A phenylalanine on a helix gives this site its character: a broad, flat aromatic ring exposed where a binder can cover it. Around it lie leucines and valines that offer more greasy surface, a tyrosine that offers both a ring and a hydroxyl, and a scatter of charged side chains. The protein is an HPt domain-containing protein from Bacteroidota, possibly one domain of a longer chain; HPt domains typically relay phosphoryl groups through a histidine. Everything said here about structure and binding is a computed prediction, not a laboratory result.

Target sequence: MEQPNLNYIKELSGGDAGFEKKLIGVVQTELPQEIAEYEGNMNDSAFAKAAENVHKIKHKLGIVGLEKGYELAIAYEDELKEGKSTLKEEFDSILTAVIHFIKDL

The starting binder is a minibinder of 71 residues.

Starting binder sequence: NNYIKLSEKEIDIIVKKGEKGMKEILKELGPEAAKSPQIQLLFELMSKMLRRGVAPAKVKEHYYRLEGFLQ

Modelled complex:
Amino acid sequence: MEQPNLNYIKELSGGDAGFEKKLIGVVQTELPQEIAEYEGNMNDSAFAKAAENVHKIKHKLGIVGLEKGYELAIAYEDELKEGKSTLKEEFDSILTAVIHFIKDL
Amino acid sequence: NNYIKLSEKEIDIIVKKGEKGMKEILKELGPEAAKSPQIQLLFELMSKMLRRGVAPAKVKEHYYRLEGFLQ
């Protein structure tokens, strides 16, 4: 199954370790806050606001190598804008995997 | 949103001309754009990819993914 990884970050960085750390740092700083806001908006049933959170989160998923997770997040963002949340459980499990991944970096 | 968004035409100039294209776009955007950490990072990454010989179409694809990431 698809696993978070640094392959894309390494590709973008072209072997520059300082640049790699900078990109990793952006994910580590921003993603936990974006997830917390997403969770708060979902708890409030503020699905339009949650879709805005998913929009930012999906780009972090892509950067950490989750191509299928990125595609899922596109569909989830769209359905949240329509007031549906059928993909929530699958999306949340991806978030759990990513949070564990960035903690170990 | 204070995010600086480049048009497809501007991105095409950058991937075609490389650093010369980046200077042209920065001149059009003005001195505040040159200070933007987001623009600096994007241009540095695109420059690295072009120097490594990454195809212009692929660099453009990476730009759009990076643009979303850096918002």

The phenylalanine is the target's F19. In the starting model, helix 4 of the binder covers it with L41, E44, L45 and K48, and K48 also forms a salt bridge with the target's D16. Further along the same helix, the binder's R52 reaches the loop around G14. Helix 5 supplies H62 and R65, which meet the target's Y8, then L66 against L12, and F69 among V26, V27, H59, K60 and I63.

The first mutation is R52L, on helix 4 of the binder. Bottom line on R52L: much poorer binding is predicted, so the starting design stays in place. The arginine hydrogen-bonds to the backbone of the target's E11 and rests against G14. The model cannot place the leucine version with confidence, so its contacts are unknown. Leucine has neither charge nor hydrogen-bonding groups in its side chain, and the loss of that polar link probably matters here.

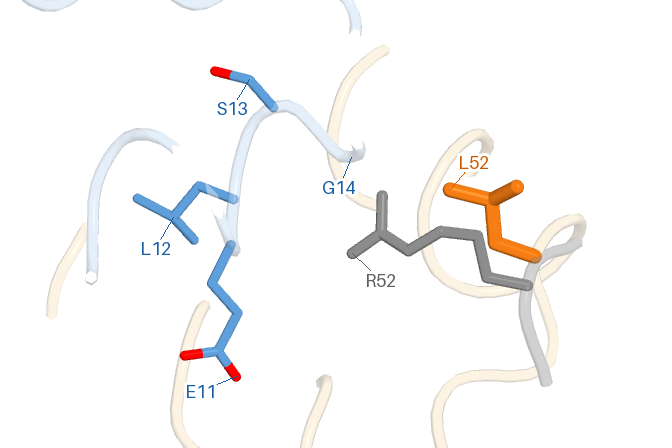
Close-up of R52L, with the old side chain in gray, the new one in orange and the target's E11, L12, S13 and G14 in blue. Each close-up shows one of several predicted models, with close polar atoms joined by dashes; the discussion ignores those that don't recur across predictions.

The next design puts an aromatic ring at the same place, R52F. The target is predicted to associate with this variant much less readily than with the best design so far, which is still the start. Again arginine's bond to the E11 backbone and its contact with G14 are at stake, and again no reliable arrangement emerges for the replacement. Phenylalanine is larger than leucine but equally unable to hydrogen-bond through its side chain, which fits the same inference.

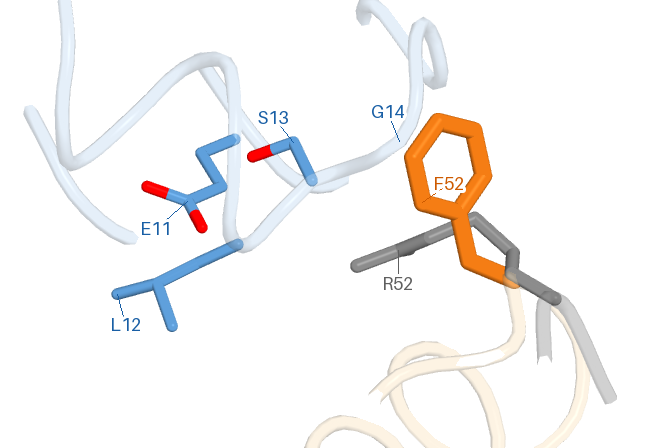
Close-up of R52F beside the target's E11, L12, S13 and G14.

E44L moves to the part of helix 4 that faces F19. If E44L is introduced, the predicted verdict for binding is essentially no change, and the mutation is not carried forward. The glutamate touches the target's F19, and so does the leucine. Trading an acid for a greasy side chain might be expected to please an aromatic ring, but the contact partner is the same and the prediction shows no clear benefit.

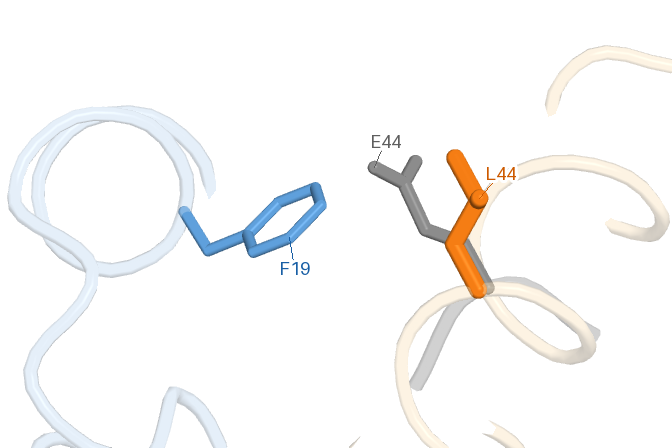
Close-up of E44L and the target's F19.

H62L changes a histidine on helix 5. It leaves the binder much weaker, according to the model, and the start remains the design to beat. H62 hydrogen-bonds to the target's Y8 and lies against both Y8 and L12. No trustworthy pose is found for L62. Leucine could still offer bulk to L12, but it cannot hydrogen-bond to the tyrosine through its side chain, a likely part of the cost.

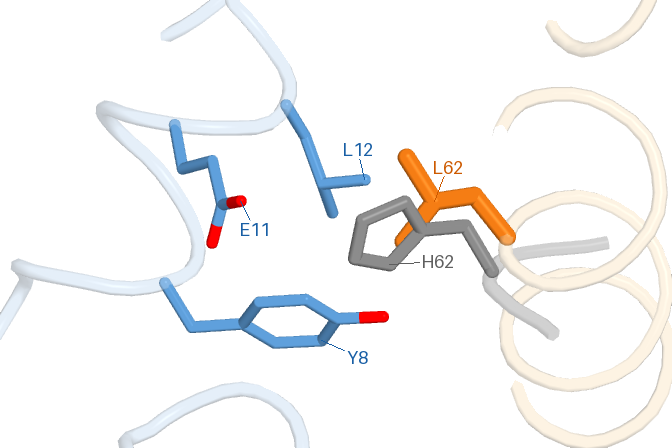
Close-up of H62L with the target's Y8, E11 and L12.

E44D returns to the F19-facing position and keeps the acid while shortening it. The E44D variant shows improved predicted binding to the target, and it becomes the best design so far. Like glutamate, the aspartate touches F19, and no other contact is seen to change. The listed contacts therefore do not explain the gain.

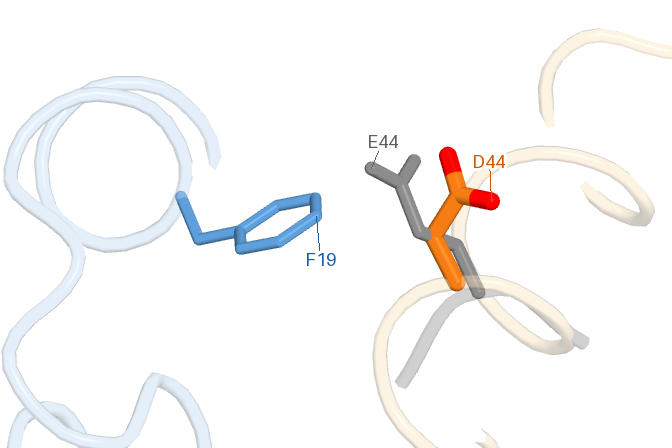
Close-up of E44D and the target's F19.

K48L, one turn further along helix 4, is tried on top of E44D. Bottom line on K48L: improved binding, as predicted, and the mutation is kept. The lysine touches the target's D16 and F19 and forms a salt bridge with D16. The leucine gives up that salt bridge but still touches both residues and adds S13. Elsewhere, the binder's L41 gains L23 and its D44 gains a salt bridge with K22, while H62 loses its contacts with Y8 and R65 loses its salt bridge with E67. A nonpolar side chain beside F19 may suit this spot better than a charged one, though the shifts elsewhere blur the reason.

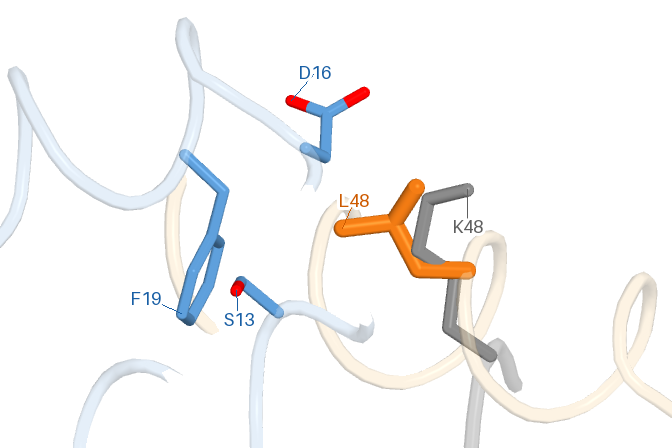
Close-up of K48L with the target's S13, D16 and F19.

L41G strips a side chain from the start of this same helical face. The target is expected to associate far less readily with the L41G variant than with the best design so far, which is unchanged. L41 lies against the target's F19, K22 and L23. With glycine the model settles on no dependable pose. Glycine has no side chain to offer these residues, so lost nonpolar contact is the simplest inference.

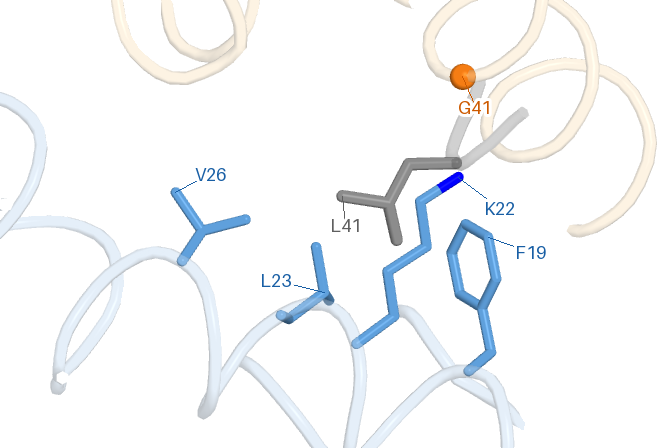
Close-up of L41G with the target's F19, K22, L23 and V26.

M49L/G68A joins a mutation on helix 4 to one on helix 5. If M49L/G68A is introduced, the predicted verdict for binding is improvement, and both changes are carried forward. At position 49, leucine touches the target's L12 just as methionine does. At 68, glycine's backbone hydrogen bond to H59 gives way to contact between alanine and H59. The binder's H62 regains its hydrogen bond and contact with Y8, and R65 regains a bond to the backbone of G62. On the other side, R52 loses a bond to the S13 backbone, L66 loses L12 and F69 loses Y8. The two mutations arrive together, so neither can claim the gain.

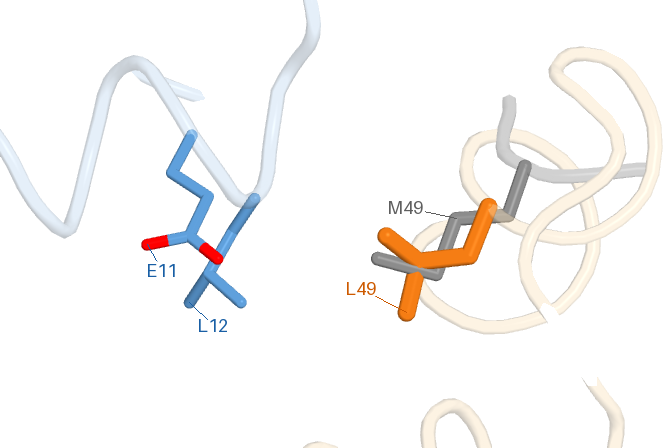
Close-up of M49L with the target's E11 and L12.

R65K/F69D alters two helix 5 residues. The pair leaves a much weaker binder in the prediction, and it is dropped. R65 touches Y8, bonds to the backbone of G62 and forms a salt bridge with E67; the lysine retains only Y8. F69 sits among V26, V27, H59, K60 and I63, whereas the aspartate keeps I63 and makes a hydrogen bond to H59. Contacts of L49 with L12 and of H62 with Y8 also vanish. A charged acid is a poor match for the valines, but this design alone cannot apportion the damage.

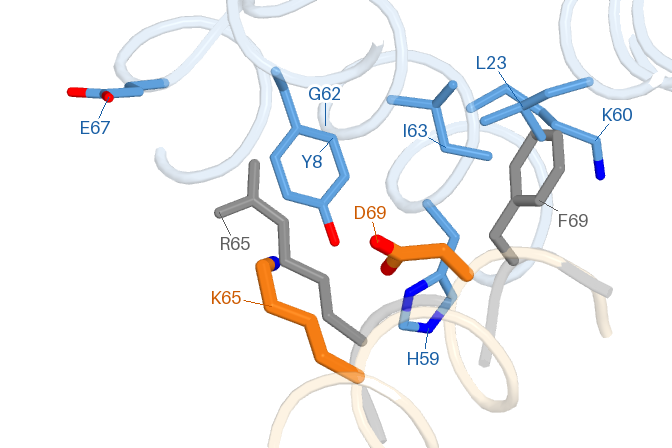
Close-up of F69D/R65K with the target's Y8, L23, H59, K60, G62, I63 and E67.

R52M tests a long, flexible, uncharged side chain at the loop-facing position. The R52M variant shows greatly reduced predicted binding to the target, and the best design so far stands. Here R52 bonds to the backbone of both E11 and L12 and touches G14. Methionine yields no confident placement. It has length but no charge, which suggests that reach alone does not replace arginine.

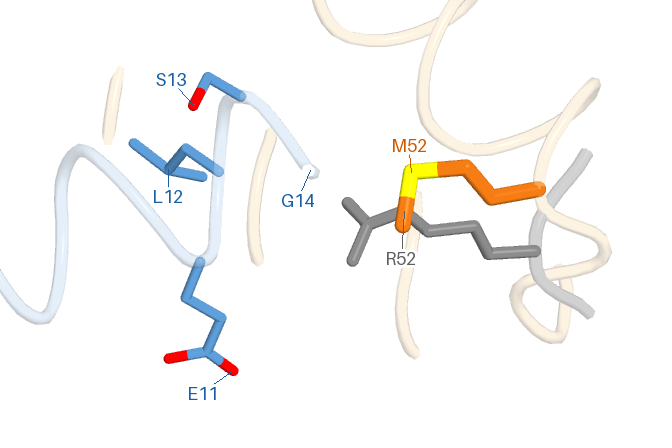
Close-up of R52M with the target's E11, L12, S13 and G14.

F69R/Q71N revisits the end of helix 5 and the loop after it. Bottom line on F69R/Q71N: far poorer binding is predicted, and neither mutation is kept. R69 finds new partners, touching Y8, G62 and I63, bonding to the backbone of G62 and pairing with E67, but it leaves V26 and V27. N71 loses the hydrogen bond that Q71 makes to H55 and has only faint contact with H55 and H59. Again L49 loses L12 and H62 loses Y8, although L66 gains L12. Losing the aromatic side chain from nonpolar surroundings may outweigh the new polar contacts, but Q71N could contribute.

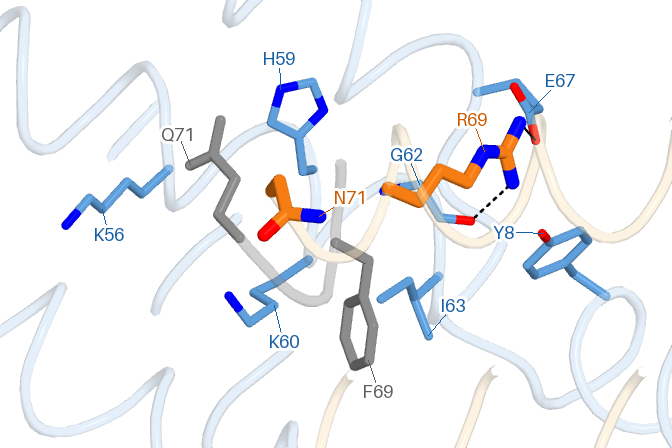
Close-up of F69R/Q71N with the target's Y8, K56, H59, K60, G62, I63 and E67.

L48R/H62S restores a positive charge on helix 4 and shrinks the histidine on helix 5. The target is predicted to associate with this variant much less readily than with the best design so far, so both mutations are discarded. R48 forms a salt bridge with D16 and still touches F19, but loses S13. S62 has only slight contact with Y8 and L12, without the hydrogen bond. L41 also loses K22 and L23, and D44 loses its salt bridge with K22. Serine's small size may leave Y8 and L12 poorly covered; the share due to L48R is unresolved.

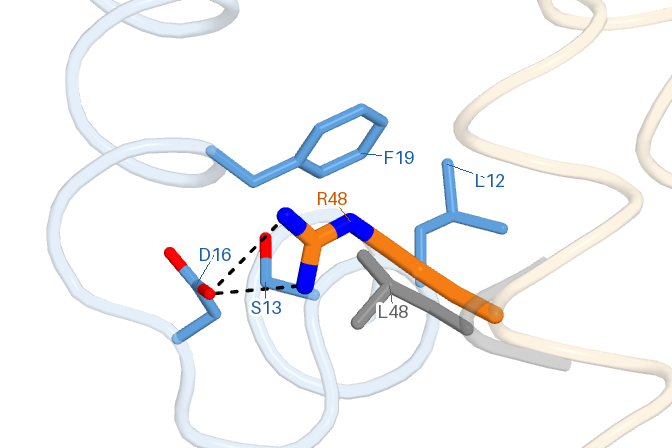
Close-up of L48R with the target's L12, S13, D16 and F19.

D44E/R52K keeps the charge sign at both helix 4 positions. If D44E/R52K is introduced, the predicted verdict for binding is severe impairment, and the best design so far holds. E44 keeps F19 and the salt bridge with K22, but now brings its negative charge near that of D16. K52 bonds to the backbone of G14 instead of E11 and L12. The backbone of F69 gains a hydrogen bond to K60, while L41 loses L23, L48 loses S13 and L49 loses L12. Repulsion between like charges may contribute, but the two mutations cannot be separated.

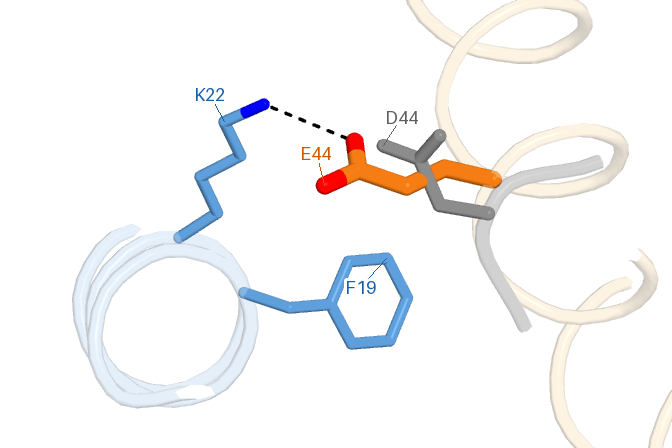
Close-up of D44E with the target's F19 and K22.

H62N offers a smaller polar side chain in place of histidine. It leaves the binder much weaker by prediction, and it is not adopted. The asparagine still touches L12 but loses both the contact and the hydrogen bond with Y8. L48 also loses S13, L49 loses L12, and R65 loses its bond to the G62 backbone. Asparagine can hydrogen-bond, so polarity alone appears insufficient; histidine's larger aromatic ring may be part of what Y8 needs.

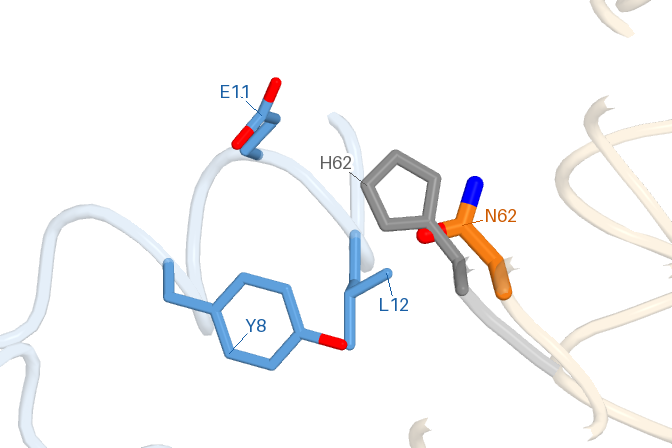
Close-up of H62N with the target's Y8, E11 and L12.

R65K now stands by itself. The R65K variant shows practically unchanged predicted binding to the target, and the best design so far is retained. The lysine grazes Y8 and lacks arginine's bond to the G62 backbone and its salt bridge with E67; L49 also loses L12. These losses seem to cost little overall. That shifts suspicion for the earlier R65K/F69D failure toward F69D.

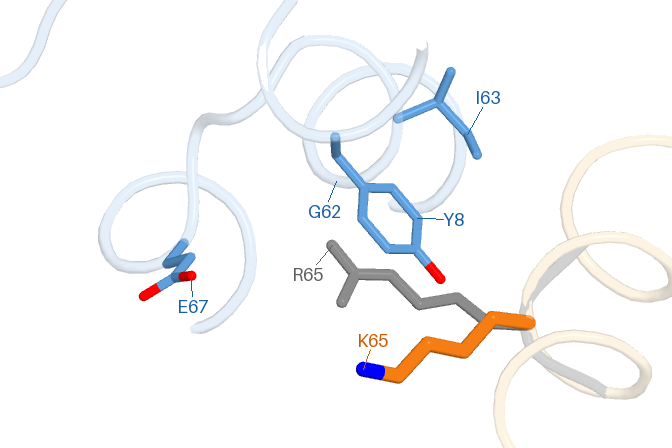
Close-up of R65K with the target's Y8, G62, I63 and E67.

L45Y places a phenol in the middle of the helix 4 contact surface. Bottom line on L45Y: much poorer binding is predicted, and the mutation is rejected. L45 lies against the target's L12 and F19, whereas no confident pose is available for Y45. Tyrosine is bulkier and carries a polar hydroxyl, so it may simply fit badly between the binder and these nonpolar residues.

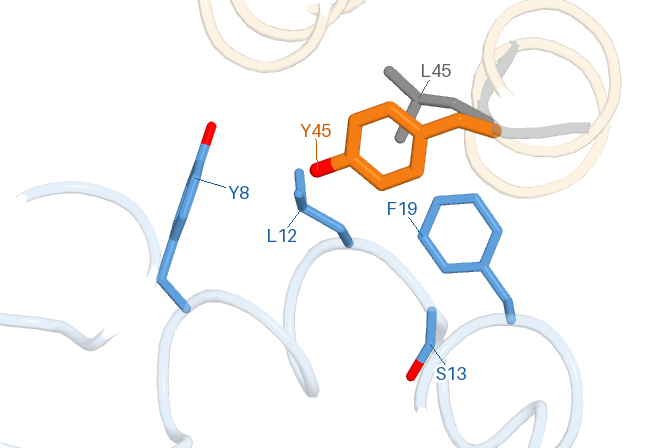
Close-up of L45Y, laid onto the earlier design's pose, with the target's Y8, L12, S13 and F19.

The overall best is therefore the design carrying E44D, K48L, M49L and G68A. It is predicted to bind far better than the start, and its interface is modelled with confidence.

Final binder sequence: NNYIKLSEKEIDIIVKKGEKGMKEILKELGPEAAKSPQIQLLFDLMSLLLRRGVAPAKVKEHYYRLEAFLQ

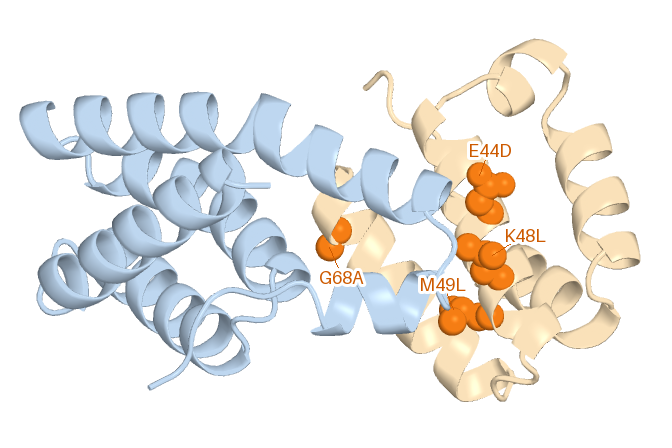
The whole final complex, with the target in pale blue, the binder in pale orange and the side chains that differ from the start as orange spheres.

What this target wants, as far as the predictions go, is a greasy helix 4 over F19, framed by a few specific polar contacts. They favor leucine at binder positions 41, 45 and 48, with warnings against glycine at 41 and tyrosine at 45; arginine at 48 fails only alongside H62S, so its own effect stays open. Position 44 favors a short acid, aspartate, over glutamate or leucine. Position 52 favors arginine, for the backbone of E11 and L12: leucine, phenylalanine and methionine all fail, and lysine fails in company with D44E. Position 62 favors histidine for Y8 and L12, since leucine and asparagine each fail alone. Position 69 favors phenylalanine among V26, V27 and I63; both charged replacements fail, though each has a partner mutation. Position 65 tolerates lysine as well as arginine. Leucine at 49 and alanine at 68 are favored as a pair, with their separate merits unknown. Above all, the predictions advise against trading a well-matched side chain for a new charge or hydrogen bond without asking what nonpolar contact is lost.